Researcher: The target is the antirestriction protein ArdA from Leuconostoc, possibly just one domain of it: MIKFSEIKIFVGAVNVPSLGQWFTLPVSPNRVTQVLTEKGAIGSGTGNEEIIISDYEAPFKIDPYESIVKLNNMVESAKRAVENGVDEQTLADLYSHG

The starting antibody Fv, numbered sequentially along each chain, is: VH: QVQLQQSGPELVRPGVSVKISCKGSGYTFTSYQIHWVKQSHAESLEWIGVIFTRNRIRNYNQKFKDKATMTVDISSSTAYLELARLTSEDSAIYYCAREAMGLDGLAYWGQGTLVTVSS VL: DIVMTQTPKFLLVSAGDKVTITCKASQSIANYLTWYQQKPGQSPKLLIYYANQRAAGVPDRFTGSGYGTDFTFTISTVQAEDLAVYFCQQDFGEEETFGGGTKVEIK

Predicted starting complex, target first:
């Protein structure tokens, strides 16, 4: 099972999903924008500012258009729950059904 | 040596607009984003927004969305902040700032531009 | 919108004292917290990034700690030149926010 502290997402441009980078959650949305801009994946005369999560390593399913802010909050909440004694496998099973 | 040089102080009447400049030197301008920060008094810093200089993607603090417009001129390595329909509440020091490579946090700051709106 | 609550607002201390400043975030910001020093008449200076990493050239008397919602900034032995306003800042959310500042005066 992938632990909540080890969750990674691959974020790329909608029109070239393979042009992107892996990020370990949590990650600042402005940092993701900077990295994809530096790679020329977004905004480089294409007019494309949209990103997609085209791959991930997580104990639950991640929607390709999911909010990075929402994912950050989910990951941080899950890590706090585990620190407070919630069983990590039980928590992962709960997120797998949502 | 990284340097952000801002335009000089502005003394204006209410209702006009001002445009503040921030010229970056000593680095590749399009490799870094520019942040704008308002300081109304010594204990009040407010983030206005960030502009990504390569592609002009902008992210504004919602409080400033109808007040501020961030632009860049890549050929002159200059970022701009335009403040519309000024009131006395807009009187402040305005800073531009830039991140260090690979870091979160604003490592390089302009000297600030004082905007004074007199009635 | 992430609110940063910084305390205390004001400290009057003697040289050699320990200074402790806290910032509390309205939701977890992980370790995306930065501390700045602003001396009178100067621009802000970055001291600490990622909650606990000292910027280059920053003396080791300045330290930061915390993760999630509760963050602490400490000056272990304050010096006269440390007279300044100190600010925290988060950049975890899409909008970045500063704390309300802490004015440190040396008597």
């Amino acid at each position: 099972m992938i632990k909540f502290s080890e969750i990674k997402i691959f974020v790329g441009a909608v029109n070239v999903p393979s042009l992107g980078q892996w990020f370990t959650l949590p990650v600042s949305p402005n940092r993701v924008t900077q990295v994809l801009t530096e790679k020329g994946a977004i905004g480089s005369g294409t007019g494309n500012e949209e990103i997609i999560i085209s791959d991930y390593e997580a104990p639950f399913k991640i929607d390709p258009y999911e909010s990075i802010v929402k994912l950050n909050n989910m990951v941080e909440s899950a890590k706090r729950a585990v620190e407070n004694g919630v069983d990590e496998q039980t928590l992962a099973d709960l997120y797998s059904h949502g | 040596q990284v340097q952000l040089q801002q335009s000089g102080p502005e003394l204006v009447r209410p209702g006009v607009s001002v445009k503040i400049s921030c010229k970056g030197s000593g680095y590749t301008f399009t490799s870094y984003q520019i942040h704008w920060v308002k300081q109304s008094h010594a204990e009040s810093l407010e983030w206005i927004g960030v502009i990504f200089t390569r592609n002009r993607i902008r992210n504004y603090n919602q409080k400033f969305k109808d007040k501020a417009t961030m632009t860049v001129d890549i050929s002159s390595s200059t970022a701009y902040l335009e403040l519309a329909r000024l009131t006395s509440e807009d009187s402040a020091i305005y800073y531009c700032a830039r991140e260090a490579m690979g870091l979160d946090g604003l490592a390089y700051w302009g000297q600030g531009t004082l905007v004074t709106v007199s009635s | 919108d992430i609110v940063m609550t910084q305390t205390p607002k004001f400290l009057l201390v003697s040289a050699g004292d320990k200074v402790t400043i806290t910032c509390k975030a309205s939701q977890s910001i992980a370790n995306y917290l930065t501390w700045y020093q602003q001396k009178p008449g100067q621009s802000p200076k970055l001291l600490i990034y990622y909650a606990n990493q000292r910027a280059a050239g920053v003396p080791d008397r300045f330290t930061g700690s915390g993760y999630g919602t509760d963050f602490t900034f400490t000056i272990s032995t304050v010096q006269a030149e440390d007279l300044a306003v100190y600010f925290c800042q988060q950049d975890f959310g899409e909008e970045e926010t500063f704390g309300g500042g802490t004015k440190v005066e040396i008597k």

Modeller: All the structures and outcomes here are predicted by a model, and none is measured.

Researcher: What does heavy V50T do?

Modeller: It ranks worse, so the starting design remains the running best. The model cannot place the antibody reliably with either valine or threonine at this CDR-H2 position, so there are no contacts to explain the drop.

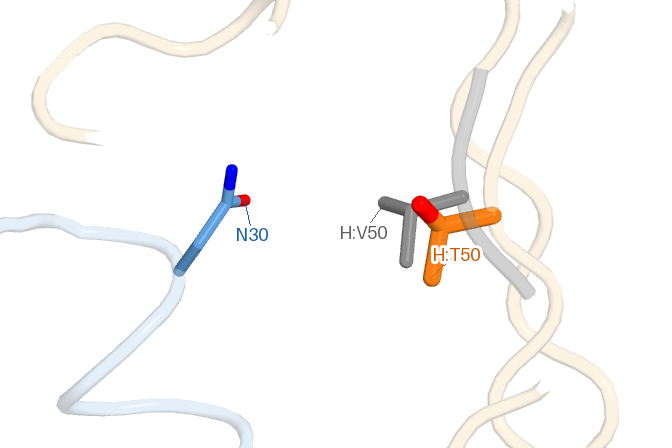
Heavy V50T is shown with target N30, with the old side chain gray, the new one orange and target residues blue. Dashes in these pictures mark polar contacts in a single prediction; the discussion ignores those that don't recur across predictions.

Researcher: And heavy R54G, in the same loop?

Modeller: That ranks better and becomes the running best. The previously uncertain complex now has a defined pose, with the glycine grazing target G43 and S44. Removing a long, charged side chain may let CDR-H2 approach this target loop.

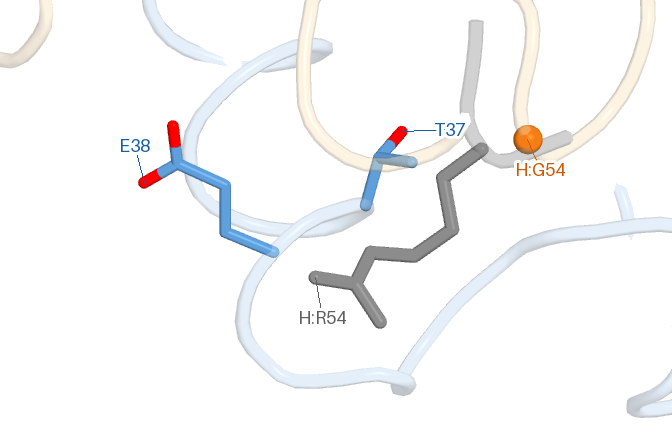
Heavy R54G is shown with target T37 and E38.

Researcher: What about heavy S31A+N59S+G102A?

Modeller: The mutant is far less likely to bind, by the model, and is dropped. Before, heavy N59 in CDR-H2 hydrogen-bonds to target N30, while heavy S31 and G102 lightly touch target E38 and R31, respectively. Afterwards the pose is uncertain. Serine may be too short to reach N30, but no single mutation can be blamed.

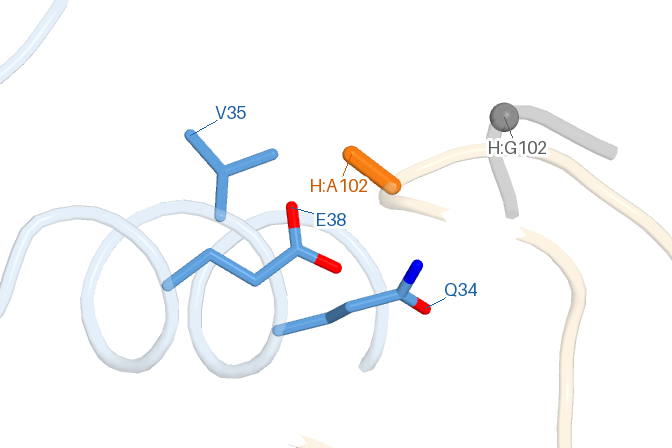
Heavy G102A is shown with target Q34, V35 and E38.

Researcher: How does light F92Q fare, in CDR-L3?

Modeller: It ranks far worse, so phenylalanine stays. The ring rests against target P26 and N72, whereas with glutamine the model finds no dependable placement. A flexible, polar side chain probably cannot replace that flat surface.

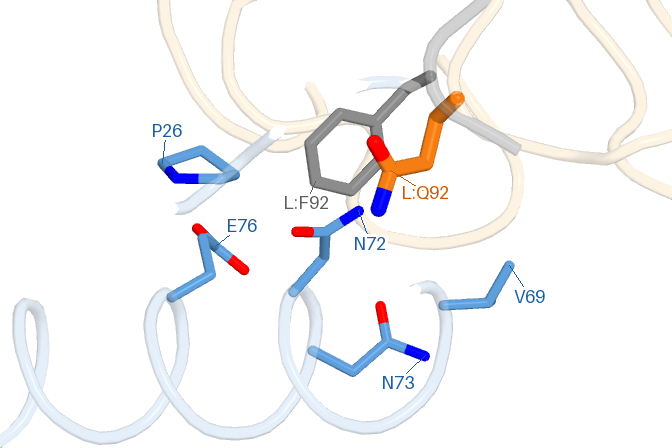
Light F92Q appears with target P26, V69, N72, N73 and E76.

Researcher: And light F92S?

Modeller: Predicted binding is again far weaker than for the running best. The pose becomes uncertain, and serine has little bulk to offer target P26 and N72. Since both a short and a longer polar residue fall behind, the ring itself seems to matter.

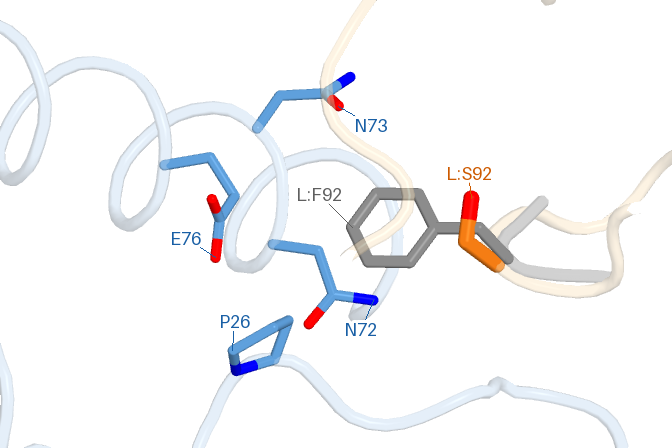
Light F92S appears with target P26, N72, N73 and E76.

Researcher: What comes of heavy I57V+M101D together with light G93L?

Modeller: The modelled interface improves, and all three are carried forward. Light G93 only skims target P29 and N30; leucine lies against P29 and hydrogen-bonds to N30 through its backbone. Heavy I57 brushes target T33, I42 and E49, whereas valine settles on T37 and G43. Heavy 101 has no lasting contact either way.

The pose also shifts. Heavy F52 moves from target N30 and T33 to T37 and E38, heavy Q33 gains a hydrogen bond to target E38, and heavy N55 loses one to target T37. The credit belongs to the combination.

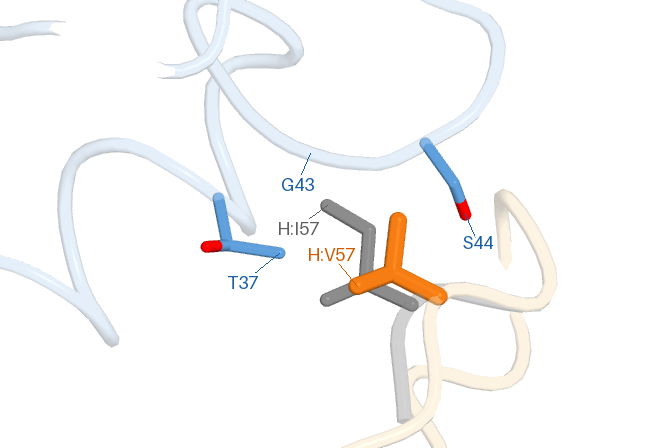
Heavy I57V is shown with target T37, G43 and S44, with the old binder laid onto the new pose.

Researcher: What does heavy L103D do in CDR-H3?

Modeller: It ranks worse, and leucine is kept. Leucine lies against target R31 and Q34, with a hydrogen bond from its backbone to R31. Aspartate still touches R31 and forms a salt bridge with it, but gives up the other interactions. Light Y32 and Y50 also lose their hold on R31, and heavy Q33 its bond to Q34. The new charge pair apparently does not repay these losses.

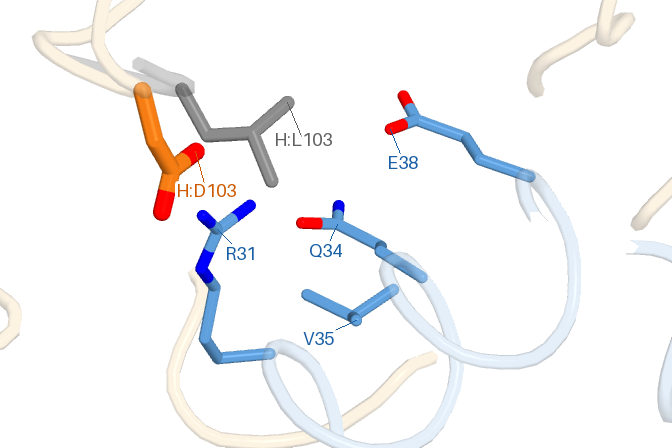
Heavy L103D is drawn with target R31, Q34, V35 and E38.

Researcher: What about light E96D?

Modeller: Predicted binding is far weaker, so glutamate stays. This CDR-L3 residue makes only glancing contact with target N30 and Q34, yet shortening it by one carbon leaves the pose unresolved. Those contacts do not explain so large an effect.

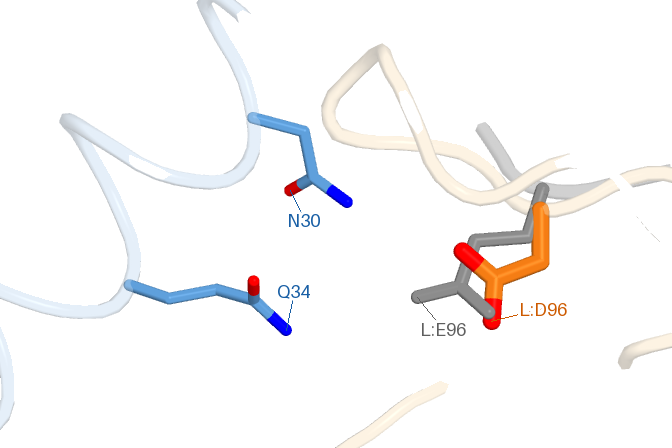
Light E96D is laid onto the earlier design's pose, with target N30 and Q34.

Researcher: And light F92Y?

Modeller: It ranks far better and becomes the running best. In the current pose, phenylalanine sits against target S28 and P29, and its backbone hydrogen-bonds to S28 and to the backbone of N30. Tyrosine keeps all of this and adds a hydrogen bond to target N72. The likely advantage is a hydroxyl that reaches a polar partner while the ring stays seated.

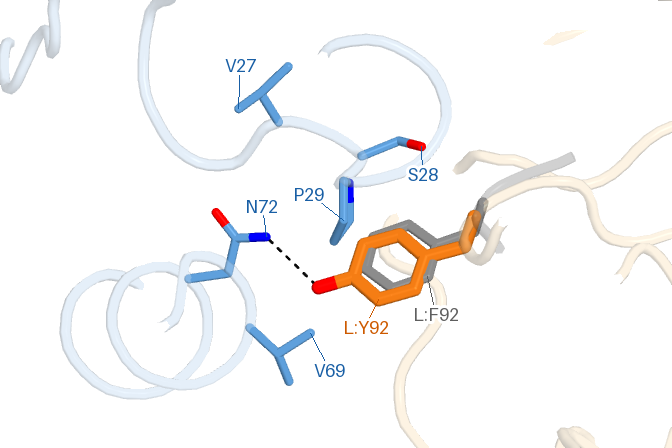
Light F92Y is drawn with target V27, S28, P29, V69 and N72.

Researcher: Next door, what does light L93T do?

Modeller: The modelled interface deteriorates, so leucine remains. Threonine makes a hydrogen bond from its backbone to target N30 but loses leucine's packing against target P29. The proline ring probably suits the larger, nonpolar neighbour.

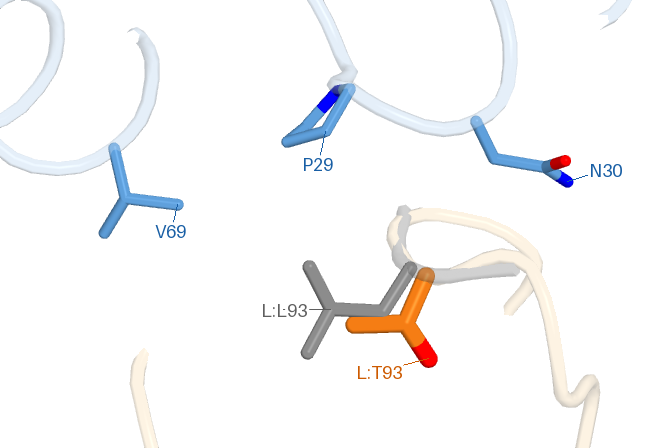
Light L93T is shown with target P29, N30 and V69.

Researcher: How about light A30K, in CDR-L1?

Modeller: That mutant is far less likely to bind, by the model, and is set aside. Alanine just reaches target E76. Lysine could in principle pair with that acid, but no reliable pose emerges. There may be too little room for it.

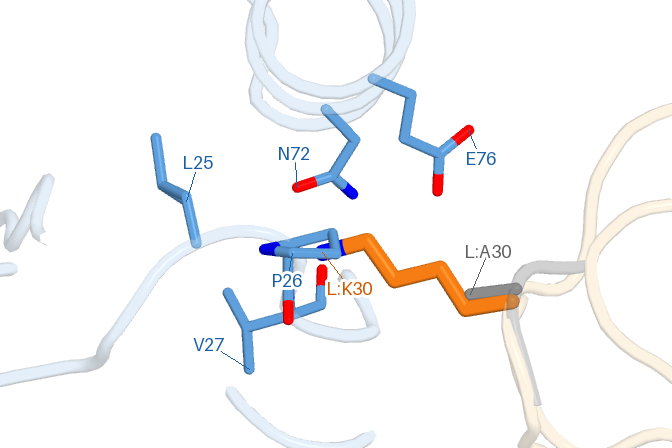
Light A30K is laid onto the earlier design's pose, with target L25, P26, V27, N72 and E76.

Researcher: What happens with light Y92R?

Modeller: It ranks far worse, and tyrosine stays. Where tyrosine engages target S28, P29, N30 and N72, arginine leaves the model unsure of the complex. Alongside glutamine and serine, this suggests that hydrogen-bonding ability cannot substitute for an aromatic ring here.

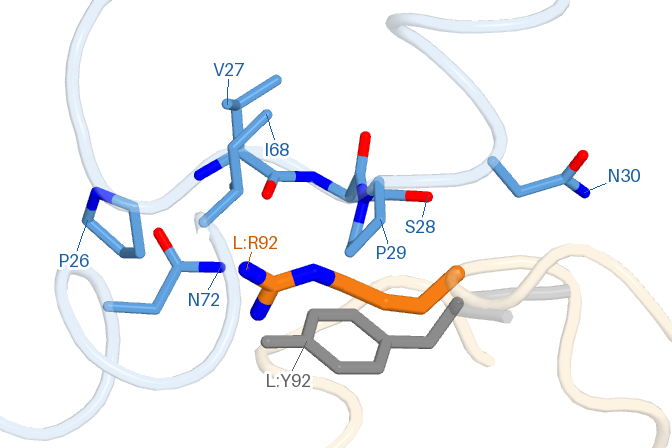
Light Y92R is laid onto the earlier design's pose, with target P26 through N30, I68 and N72.

Researcher: And heavy D104E?

Modeller: Predicted binding is about the same, so the running best stands. Neither acid holds a steady contact with the target from this CDR-H3 position. Heavy E99 no longer sits close to the like-charged target E38, but that brings no evident gain.

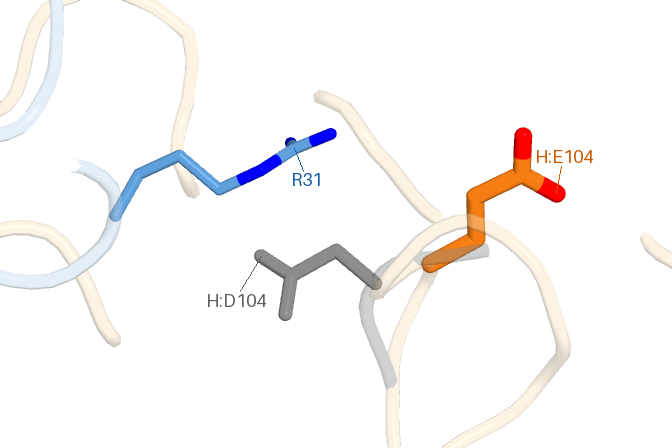
Heavy D104E appears with target R31.

Researcher: What does the reversal heavy V57I do?

Modeller: It ranks about level, and valine is retained. Both branched, nonpolar side chains rest on target T37 and G43. This hints that I57V contributes little to the earlier triple mutant's gain, though the background now differs.

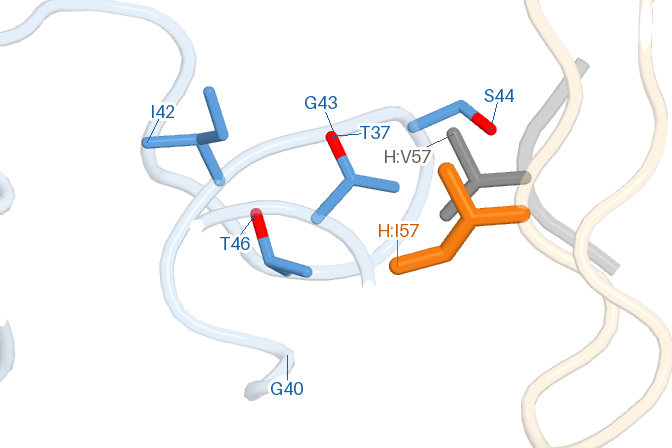
Heavy V57I appears with target T37, G40, I42, G43, S44 and T46.

Researcher: How does heavy Q33E+N55R+G102N fare?

Modeller: Predicted binding hardly changes, and none of these is kept. Heavy Q33 hydrogen-bonds to target Q34 and E38; glutamate bonds to and lies against Q34, but puts a negative charge beside E38. Heavy N55 bonds to the target backbone at T37, while arginine reaches it at E38 and K39 and leans on G40. Heavy N102 grazes target R31, where glycine has no steady contact, and heavy E99 is no longer close to target E38. Gains and losses may cancel.

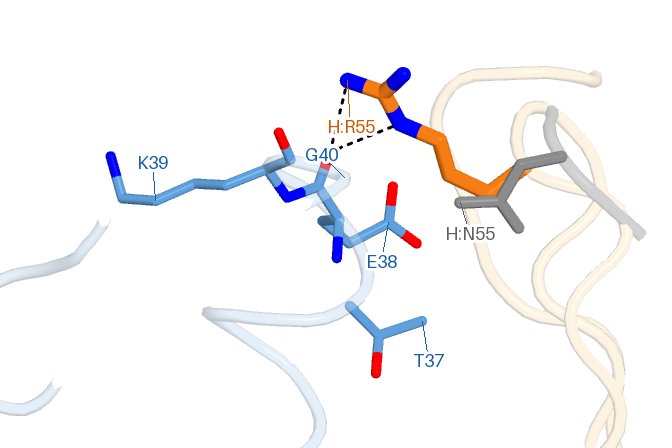
Heavy N55R is drawn with target T37, E38, K39 and G40.

Researcher: What about light Y50P+Y92F+E96L?

Modeller: The modelled interface deteriorates sharply, and the mutant is discarded. Proline removes light Y50's hydrogen bond to target R31, and phenylalanine removes light Y92's to target N72. Light 96 skims target N30 as before, while heavy Q33 loses its bond to target E38. The earlier comparison of phenylalanine with tyrosine makes Y92F a likely contributor, but the shares cannot be separated.

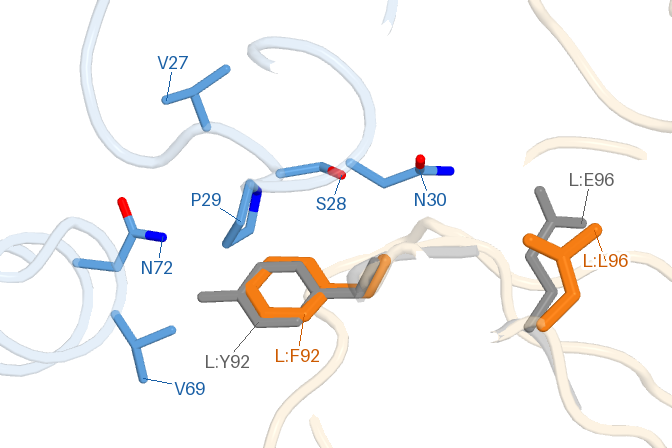
Light Y92F and E96L are shown with target V27 through N30, V69 and N72.

Researcher: And light Y50E on its own?

Modeller: It ranks about the same, so tyrosine stays in CDR-L2. Glutamate loses the hydrogen bond to target R31 and finds no lasting target partner, while heavy Q33 gains packing against target Q34. That bond to R31 seems dispensable, or its loss is offset.

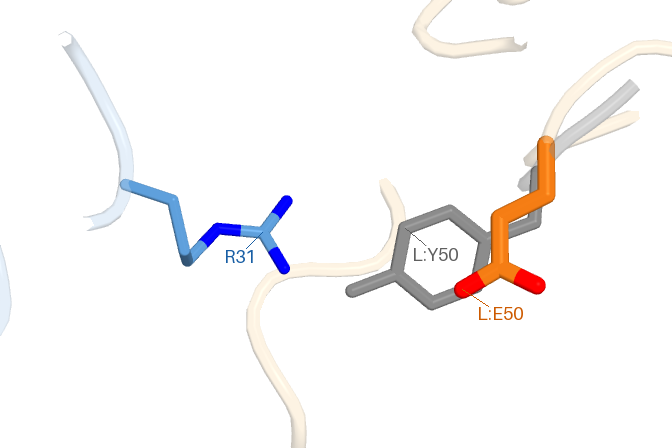
Light Y50E is shown with target R31.

Researcher: Which design is best overall?

Modeller: The one carrying heavy R54G+I57V+M101D and light F92Y+G93L. It ranks far better than the start and has a confidently predicted interface: VH: QVQLQQSGPELVRPGVSVKISCKGSGYTFTSYQIHWVKQSHAESLEWIGVIFTGNRVRNYNQKFKDKATMTVDISSSTAYLELARLTSEDSAIYYCAREADGLDGLAYWGQGTLVTVSS VL: DIVMTQTPKFLLVSAGDKVTITCKASQSIANYLTWYQQKPGQSPKLLIYYANQRAAGVPDRFTGSGYGTDFTFTISTVQAEDLAVYFCQQDYLEEETFGGGTKVEIK

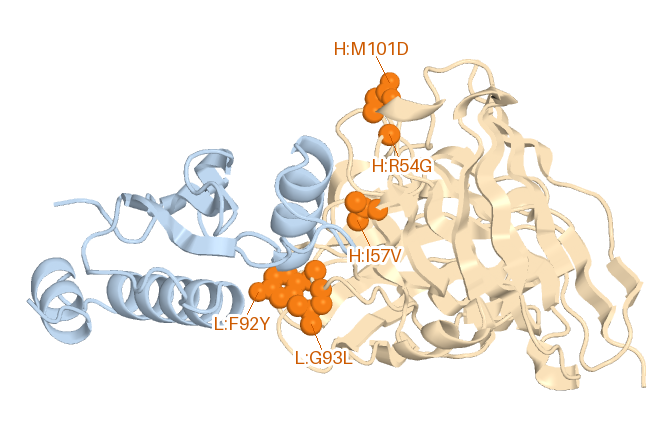
The whole final complex is shown with the target pale blue, the binder pale orange and side chains that differ from the start as orange spheres.

Researcher: So what does this target want from a binder?

Modeller: The predictions favor a CDR-L3 fitted against target S28 through R31. Light 92 needs an aromatic ring, preferably tyrosine to reach target N72, and light 93 does better with leucine than threonine against target P29. Light D91 forms a salt bridge with target R31, light Y32 lies against the same stretch, and framework light Y67 bonds to target E76, though no mutant tests these three.

On the heavy side, F52 covers the target helix at Q34, T37 and E38, supported by hydrogen bonds from heavy Q33 and N55. The model prefers glycine to arginine at heavy 54 and leucine to aspartate at heavy 103, and it accepts valine or isoleucine at heavy 57.

The predictions argue against removing the ring at light 92, shortening light E96, or adding a charge at light 30 or heavy 103 merely because an opposite one lies nearby. They favor preserving the packing and adding hydrogen bonds that leave it intact.